Researcher: The site on our target, a DUF86 domain-containing protein from Aquirufa, is mostly helical and mixes hydrophobic side chains with charged ones. How does an antibody Fv cover the first kind without leaving the second buried and unpaired?

Target: MKTSTPSSKERIEHILLAINKIQQYTADHTLQTFLNDPKTVEACLFNFTIIGEASLLIDKSLLEKIEYPWYKVKAFRNFILHEYHAIKMDVIWDTTVVVIPELKLVILALKSL

Starting Fv: VH: EVKLEESGGGLVQPGGSMKLSCAASGFGSGILRLDWVRQSPEKGLEWVAEIYLFTPSGAIHYAESVKGRFTVSRDDSKSSVYLQMNSLRAEDTGIYYCSGNLFSYWGQGTLVTVSA VL: QVVLTQSPGIMSASPGEKVTITCSASSSVESMYWFQQKPGTSPKLWIYSTSYLESGVPARFRGSGSGTSYSLTISRMEAEDAATYYCQQNYNYPRTFGGGTKLEIK

The two are predicted to dock like this:
Amino acid sequence: MKTSTPSSKERIEHILLAINKIQQYTADHTLQTFLNDPKTVEACLFNFTIIGEASLLIDKSLLEKIEYPWYKVKAFRNFILHEYHAIKMDVIWDTTVVVIPELKLVILALKSL
Amino acid sequence: EVKLEESGGGLVQPGGSMKLSCAASGFGSGILRLDWVRQSPEKGLEWVAEIYLFTPSGAIHYAESVKGRFTVSRDDSKSSVYLQMNSLRAEDTGIYYCSGNLFSYWGQGTLVTVSA
Amino acid sequence: QVVLTQSPGIMSASPGEKVTITCSASSSVESMYWFQQKPGTSPKLWIYSTSYLESGVPARFRGSGSGTSYSLTISRMEAEDAATYYCQQNYNYPRTFGGGTKLEIK
């Protein structure tokens, strides 16, 4: 990491990997089992921060080719880092179930450009 | 800290229209889901609508009693969500709250009165 | 739609008494949310995902239940606990609230 910076294409791959990890980690869970598995919850949060960080570093001209609230992706990473004590695990679960599938489709579209 | 503030309530005649606003401040950009909830003495707490803010069009759901009459919208540049209420009825009277992230944050509420 | 029926509608308790408020769902839900509301204020999330206390909620509160039957318990009533308590389900559309339980101090 210290001798070169990842390209935008490499960043897109990092986001896709993070999404796939979140989906893999939650695939056999229910809300209740997720809430009782703090290791999985923390692993999902870490991958959400990777998604936010990598999205900040993709060329803006490439991101602009796909309509998506990229501002929200960045804002959520910042929320995790600065307001961690306010994050509740049922909200993370709700986001994973509803948002991650749509984000995955967007990232795949971005990759195909 | 996340703060939510509703505005736009008031008196309106049946059949009229009104637009409510919910402005988020502080780390309000950390709101992933926002719900509209109303309260009246007759019906207690009643869920009205929800919006997920991570998608450009939003995943938006409505209570059956308001579907077709109420529309949720957003303005990300103002960190705001709106509730457009049309064809208002007396039974729509109540205090309207916006609430964020599975009801973790609540505004103070804004009163809507639908009366002839 | 899932109808939530709270029982009792109104109750009184002396300081130190155990209080139990119930919420019955017309069909199975996976979890229950509880709200405390005092006159002239917005509802406050009190218990989330059945048994987790919101930050700042006293440890004397407990949530429990599964399927169609849920409860909020106060191990020892305190004067500040006098309020109206609502249950809410977030499993099915439309999202629904119970009718409320008004808890008064004797």

Modeller: Every structure here is modelled, so read each effect on binding as a prediction. Numbering is sequential along each chain. Binder residues are marked heavy or light, and the rest belong to the target. The parent is the best design so far.

Researcher: Does heavy F54Y, in CDR-H2, make a stronger binder, a weaker one, or no change?

Modeller: A weaker one is predicted. Heavy Phe54 sits against target Lys72, Val73, Phe76 and Val99. Tyrosine keeps the backbone hydrogen bond to Tyr68 and adds bonds to the Lys72 and Phe76 backbones, but loses Val73. Burying a hydroxyl there probably costs more than those bonds repay.

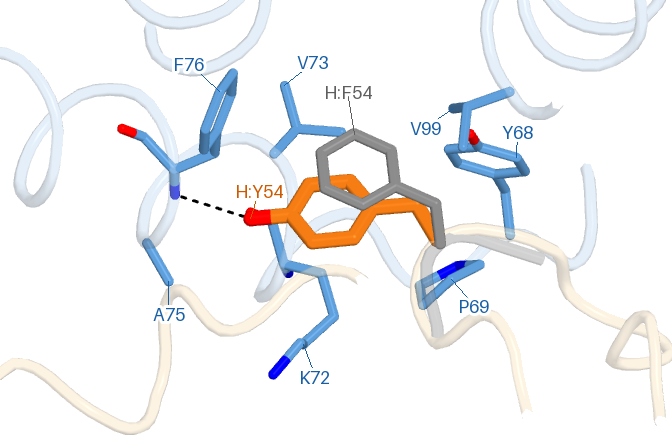
Heavy F54Y is shown with the old side chain gray, the new orange, and target residues including Lys72, Val73, Phe76 and Val99 blue. Throughout, dashed lines are the polar contacts of just the one model drawn; only those that persist from model to model count as bonds in the text.

Researcher: Tag light Y52N, in CDR-L2: better, worse or tie?

Modeller: A predicted tie, so the parent stays. The tyrosine only grazes target Leu35 and Asn36, and asparagine still brushes Leu35, so there seems little to lose.

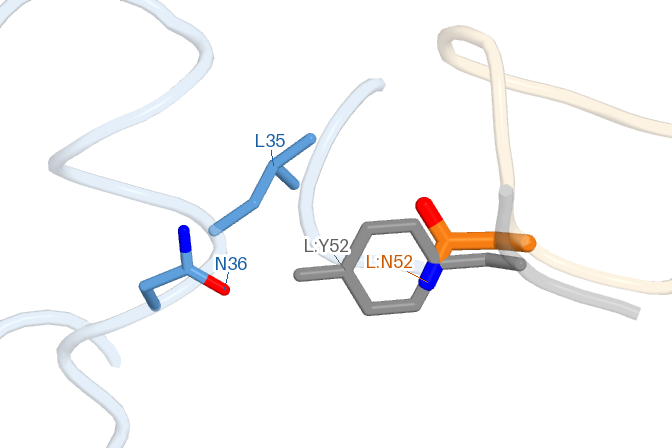
Light Y52N appears beside target Leu35 and Asn36.

Researcher: Is heavy L32P, in CDR-H1, going to bind worse?

Modeller: Yes, far worse by prediction. Leucine rests against target Phe76 and Thr95, whereas the proline variant cannot be placed reliably. Proline restricts the backbone and lacks an amide hydrogen, so it may distort the loop as well as removing packing.

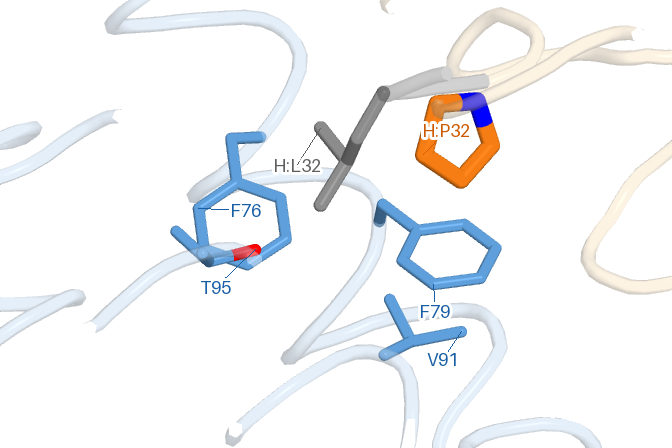
Heavy L32P appears with target Phe76, Phe79, Val91 and Thr95.

Researcher: Suppose CDR-L2 carried light E54K. Would the binder be poorer?

Modeller: Yes, it is predicted to be much poorer. The glutamate forms a salt bridge with target Lys88, and with lysine no dependable binding geometry emerges. Reversing the charge probably turns attraction into repulsion.

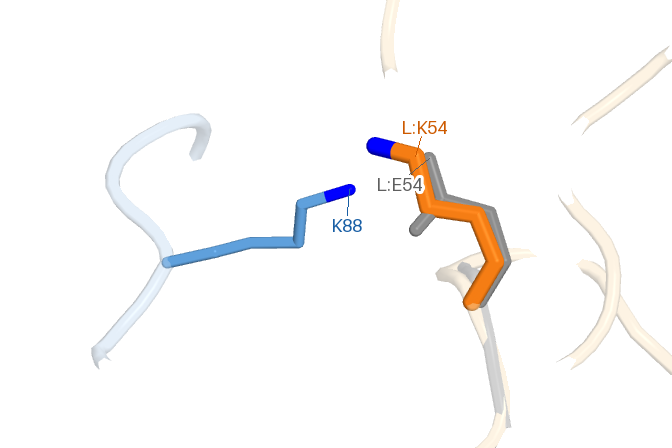
Light E54K is laid onto the parent's pose beside target Lys88.

Researcher: Where does heavy L53I, in CDR-H2, fall: stronger, weaker or unchanged?

Modeller: Weaker, as modelled. Both isomers touch target Lys72, but heavy Ile31 loses its backbone hydrogen bond to that lysine, although light Tyr33 gains packing against Asp90. Branching nearer the backbone may nudge the neighbouring loop.

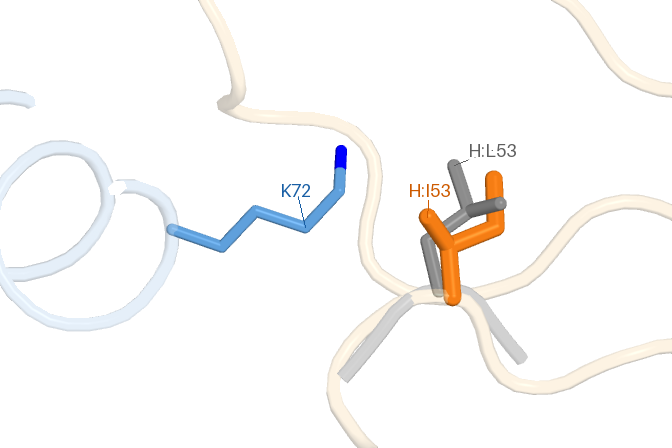
Heavy L53I appears beside target Lys72.

Researcher: Better, worse or tie for heavy S104Q, in CDR-H3?

Modeller: A computed tie. Serine hydrogen-bonds to target Lys88; the longer glutamine lies against Lys88 and bonds to the Ala86 backbone instead. That looks like an even trade.

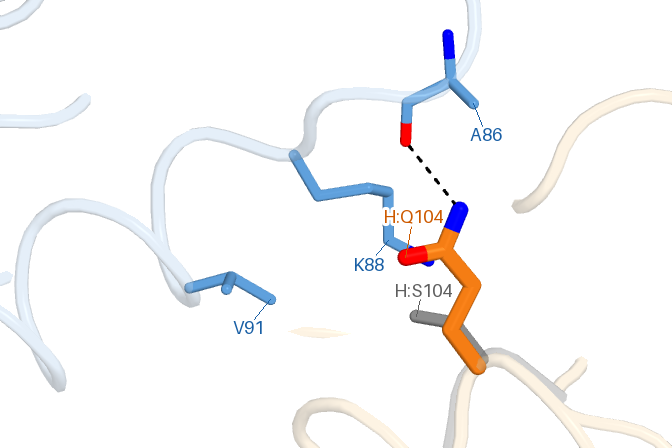
Heavy S104Q appears with target Ala86, Lys88 and Val91.

Researcher: Will heavy F27H, in CDR-H1, bind worse?

Modeller: No, about equally in the prediction. Phenylalanine contacts target Phe79, His82 and Glu83. Histidine gives up His82 but hydrogen-bonds to Glu83, while heavy Thr55 picks up Val99. Gains and losses apparently cancel.

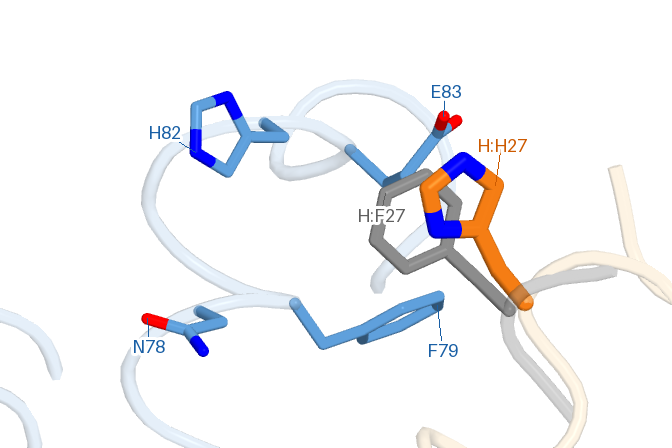
Heavy F27H appears with target Phe79, His82 and Glu83.

Researcher: With heavy G30W in that loop, would we have a poorer binder?

Modeller: No, it is expected to be about as good. Glycine scarcely reaches target Lys72 and Phe79, while tryptophan covers Ala75, Phe76, Phe79 and Val91. However, heavy Ser29 and heavy Ile31 lose their backbone bonds to Lys72, heavy Leu32 trades Phe76 for Asp94, and heavy Arg74 nears the like-charged Lys72. These shifts may offset the added packing and a new bond from heavy Asp76 to Tyr71.

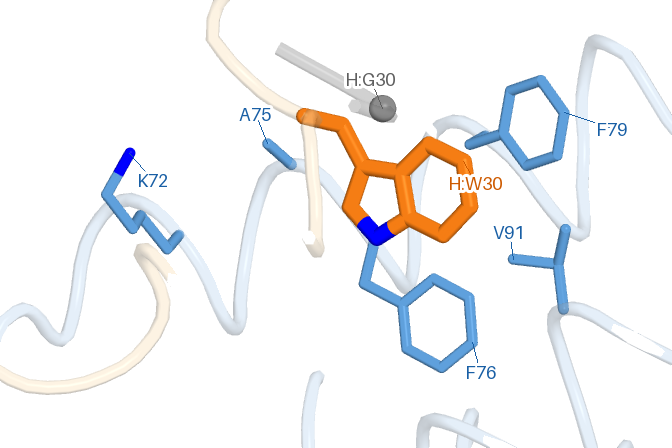
Heavy G30W appears with target Lys72, Ala75, Phe76, Phe79 and Val91.

Researcher: Sort heavy P56R, in CDR-H2: stronger, weaker or no change?

Modeller: Stronger by prediction, and it becomes the parent. Proline lies against target Tyr68 and Pro69. Arginine keeps Tyr68, lies along Glu67 and hydrogen-bonds to that residue's backbone, while its own backbone bonds to Glu102. The gain plausibly reflects longer reach and a restored amide hydrogen; no salt bridge appears.

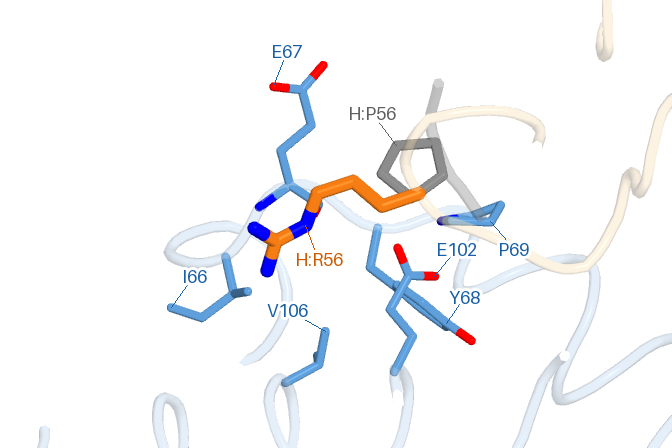
Heavy P56R appears with target Glu67, Tyr68, Pro69 and Glu102.

Researcher: On that parent, how would you tag heavy S104T: better, worse or tie?

Modeller: A modelled tie, so serine stays. Threonine preserves the hydrogen bond to target Lys88 and adds packing there, and heavy Phe27 gains contact with Phe79. As in the glutamine round, extra contact brings no clear benefit.

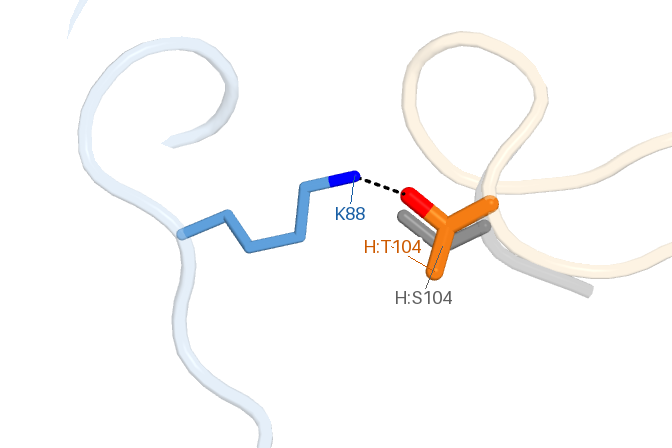
Heavy S104T appears beside target Lys88.

Researcher: Is the framework mutation light Y48L going to worsen binding?

Modeller: Yes, the predicted loss is large. Tyrosine lies against target Lys88 and Asp90, and the leucine variant has no trustworthy placement. The flat ring may support this charged patch in a way that a shorter, branched side chain cannot.

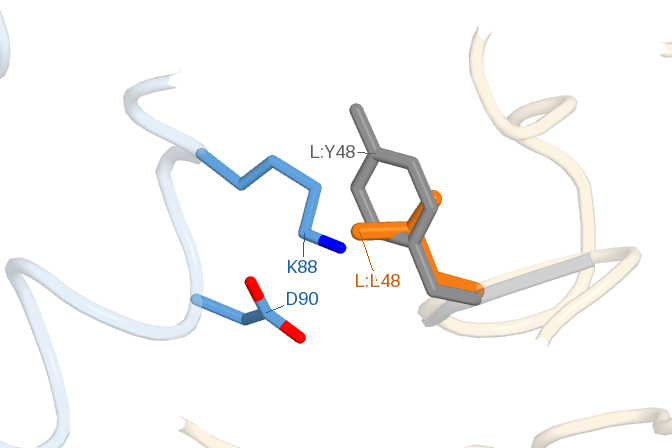
Light Y48L is laid onto the parent's pose beside target Lys88 and Asp90.

Researcher: Suppose CDR-H3 had heavy Y105I. A poorer binder?

Modeller: Yes, poorer as computed. Tyrosine only skims target Phe79 and Ala86. Isoleucine makes no lasting contact, and heavy Ser104 loses its bond to Lys88, which suggests the ring helps position the loop.

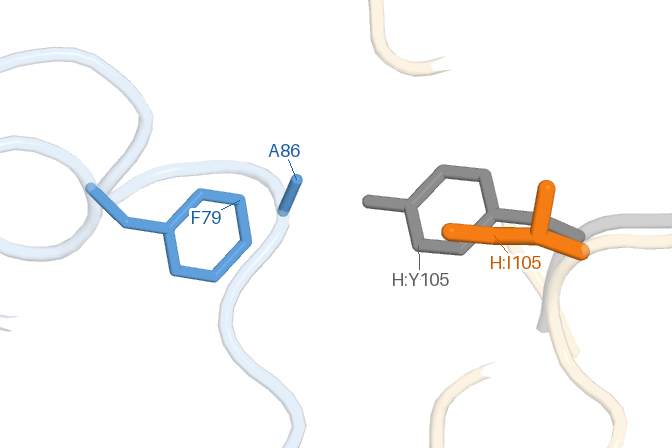
Heavy Y105I appears with target Phe79 and Ala86.

Researcher: Stronger, weaker or unchanged with heavy L32F?

Modeller: Stronger in the model, so it joins heavy P56R in the parent. Where leucine meets target Phe76 and Thr95, phenylalanine meets Lys72, Ala75, Phe76 and Phe79. A broad ring seems to suit this aromatic patch, even though heavy Phe27 loses His82 and heavy Asn101 loses Val91.

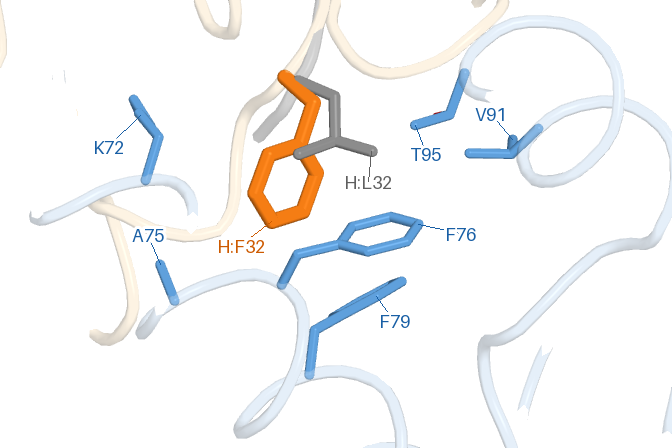
Heavy L32F appears with target Lys72, Ala75, Phe76, Phe79 and Thr95.

Researcher: Which tag fits light Y52E: better, worse or tie?

Modeller: Tie is the prediction, and tyrosine stays. Its faint touch on target Leu35 disappears, while heavy Phe27 gains Asn78 and His82. Again this position seems to contribute little.

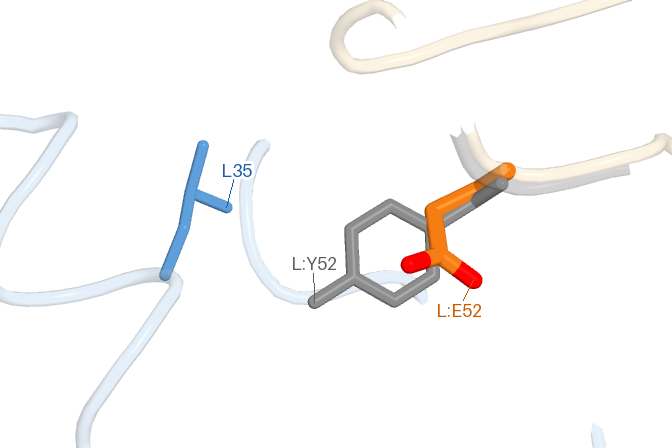
Light Y52E appears beside target Leu35.

Researcher: Does heavy F27Y bind worse?

Modeller: No, it is expected to bind about equally. In this parent the phenylalanine only brushes target Glu83. Tyrosine contacts it more fully, apparently too small a difference to matter.

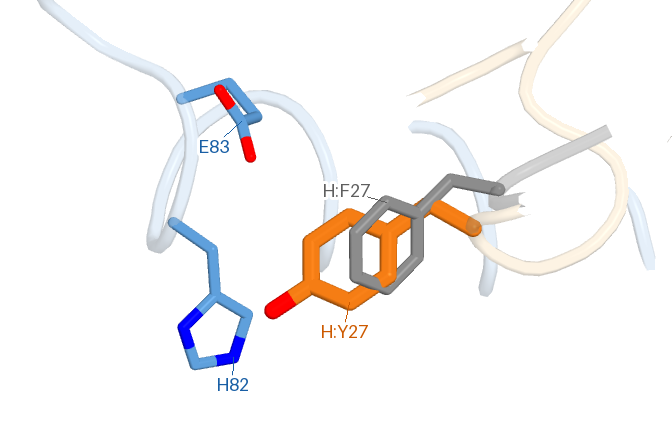
Heavy F27Y appears with target His82 and Glu83.

Researcher: If CDR-H3 carried heavy L102W, would the binder be poorer?

Modeller: Yes, a poorer one is predicted. Leucine fits against target Asp90, Val91 and Asp94. Tryptophan hydrogen-bonds to Asp94 but loses Asp90; elsewhere, heavy Ser57 bonds to Glu102 and light Glu30 reaches Gln32. These contacts do not readily explain the decline, though the ring may be too bulky.

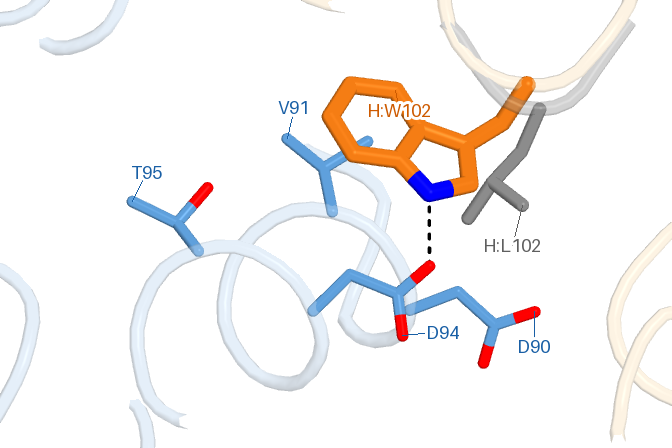
Heavy L102W appears with target Asp90, Val91 and Asp94.

Researcher: Which bin takes heavy G30E: stronger, weaker or no change?

Modeller: Stronger, as computed, and it is kept. Glycine has no stable contact in this parent. Glutamate runs along target Ala75, Asn78, Phe79 and His82 and hydrogen-bonds to His82, although light Ser49 loses its bond to Asp90. Unlike tryptophan on the earlier parent, it spares the loop's backbone bonds to Lys72, which may explain the difference.

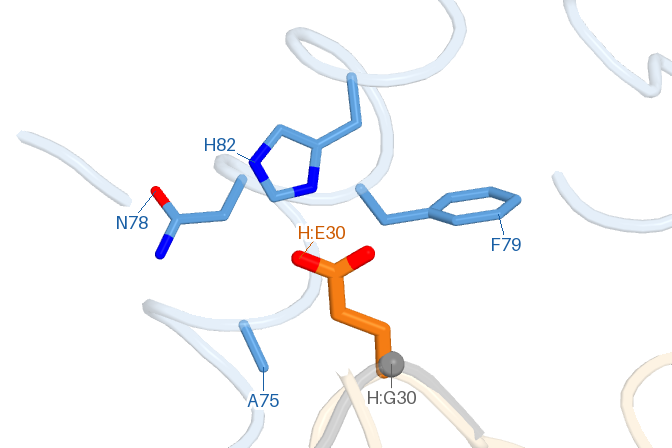
Heavy G30E appears with target Ala75, Asn78, Phe79 and His82.

Researcher: Which design comes out best overall?

Modeller: Heavy G30E/L32F/P56R, with the light chain unchanged, is predicted to bind far better than the start.

Its sequence: VH: EVKLEESGGGLVQPGGSMKLSCAASGFGSEIFRLDWVRQSPEKGLEWVAEIYLFTRSGAIHYAESVKGRFTVSRDDSKSSVYLQMNSLRAEDTGIYYCSGNLFSYWGQGTLVTVSA VL: QVVLTQSPGIMSASPGEKVTITCSASSSVESMYWFQQKPGTSPKLWIYSTSYLESGVPARFRGSGSGTSYSLTISRMEAEDAATYYCQQNYNYPRTFGGGTKLEIK

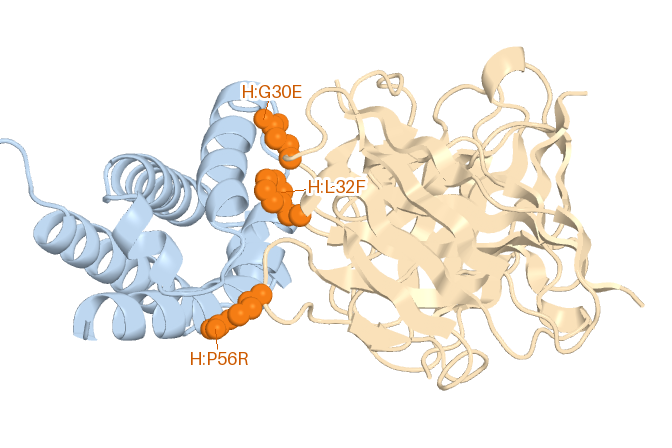
The whole final complex shows the target pale blue, the binder pale orange and the heavy G30E/L32F/P56R side chains as orange spheres.

Researcher: So what does this target want from a binder?

Modeller: The predictions favor phenylalanines at heavy 32 and heavy 54, covering the hydrophobic patch around target Phe76. On either side, they favor long polar side chains that both pack and hydrogen-bond: heavy Glu30 toward His82 and heavy Arg56 toward the Glu67 backbone. The CDR-H1 backbone bonds to Lys72 look worth preserving.

At the charged patch, they favor acidic light Glu54 and aromatic light Tyr48 against target Lys88, a medium-sized heavy Leu102 against Val91, and heavy Tyr105 as likely loop support. Heavy Arg33 and heavy Tyr52 pair with Asp94, though no round tests them. Heavy 27, heavy 104 and light 52 tolerate the replacements tried without clear gain.

They disfavor proline at heavy 32, lysine at light 54 and leucine at light 48 most strongly, followed by a hydroxyl on the heavy 54 ring, isoleucine at heavy 53 or heavy 105, and tryptophan at heavy 102. An added hydrogen bond alone does not assure better predicted binding, so weigh it against the contacts it displaces.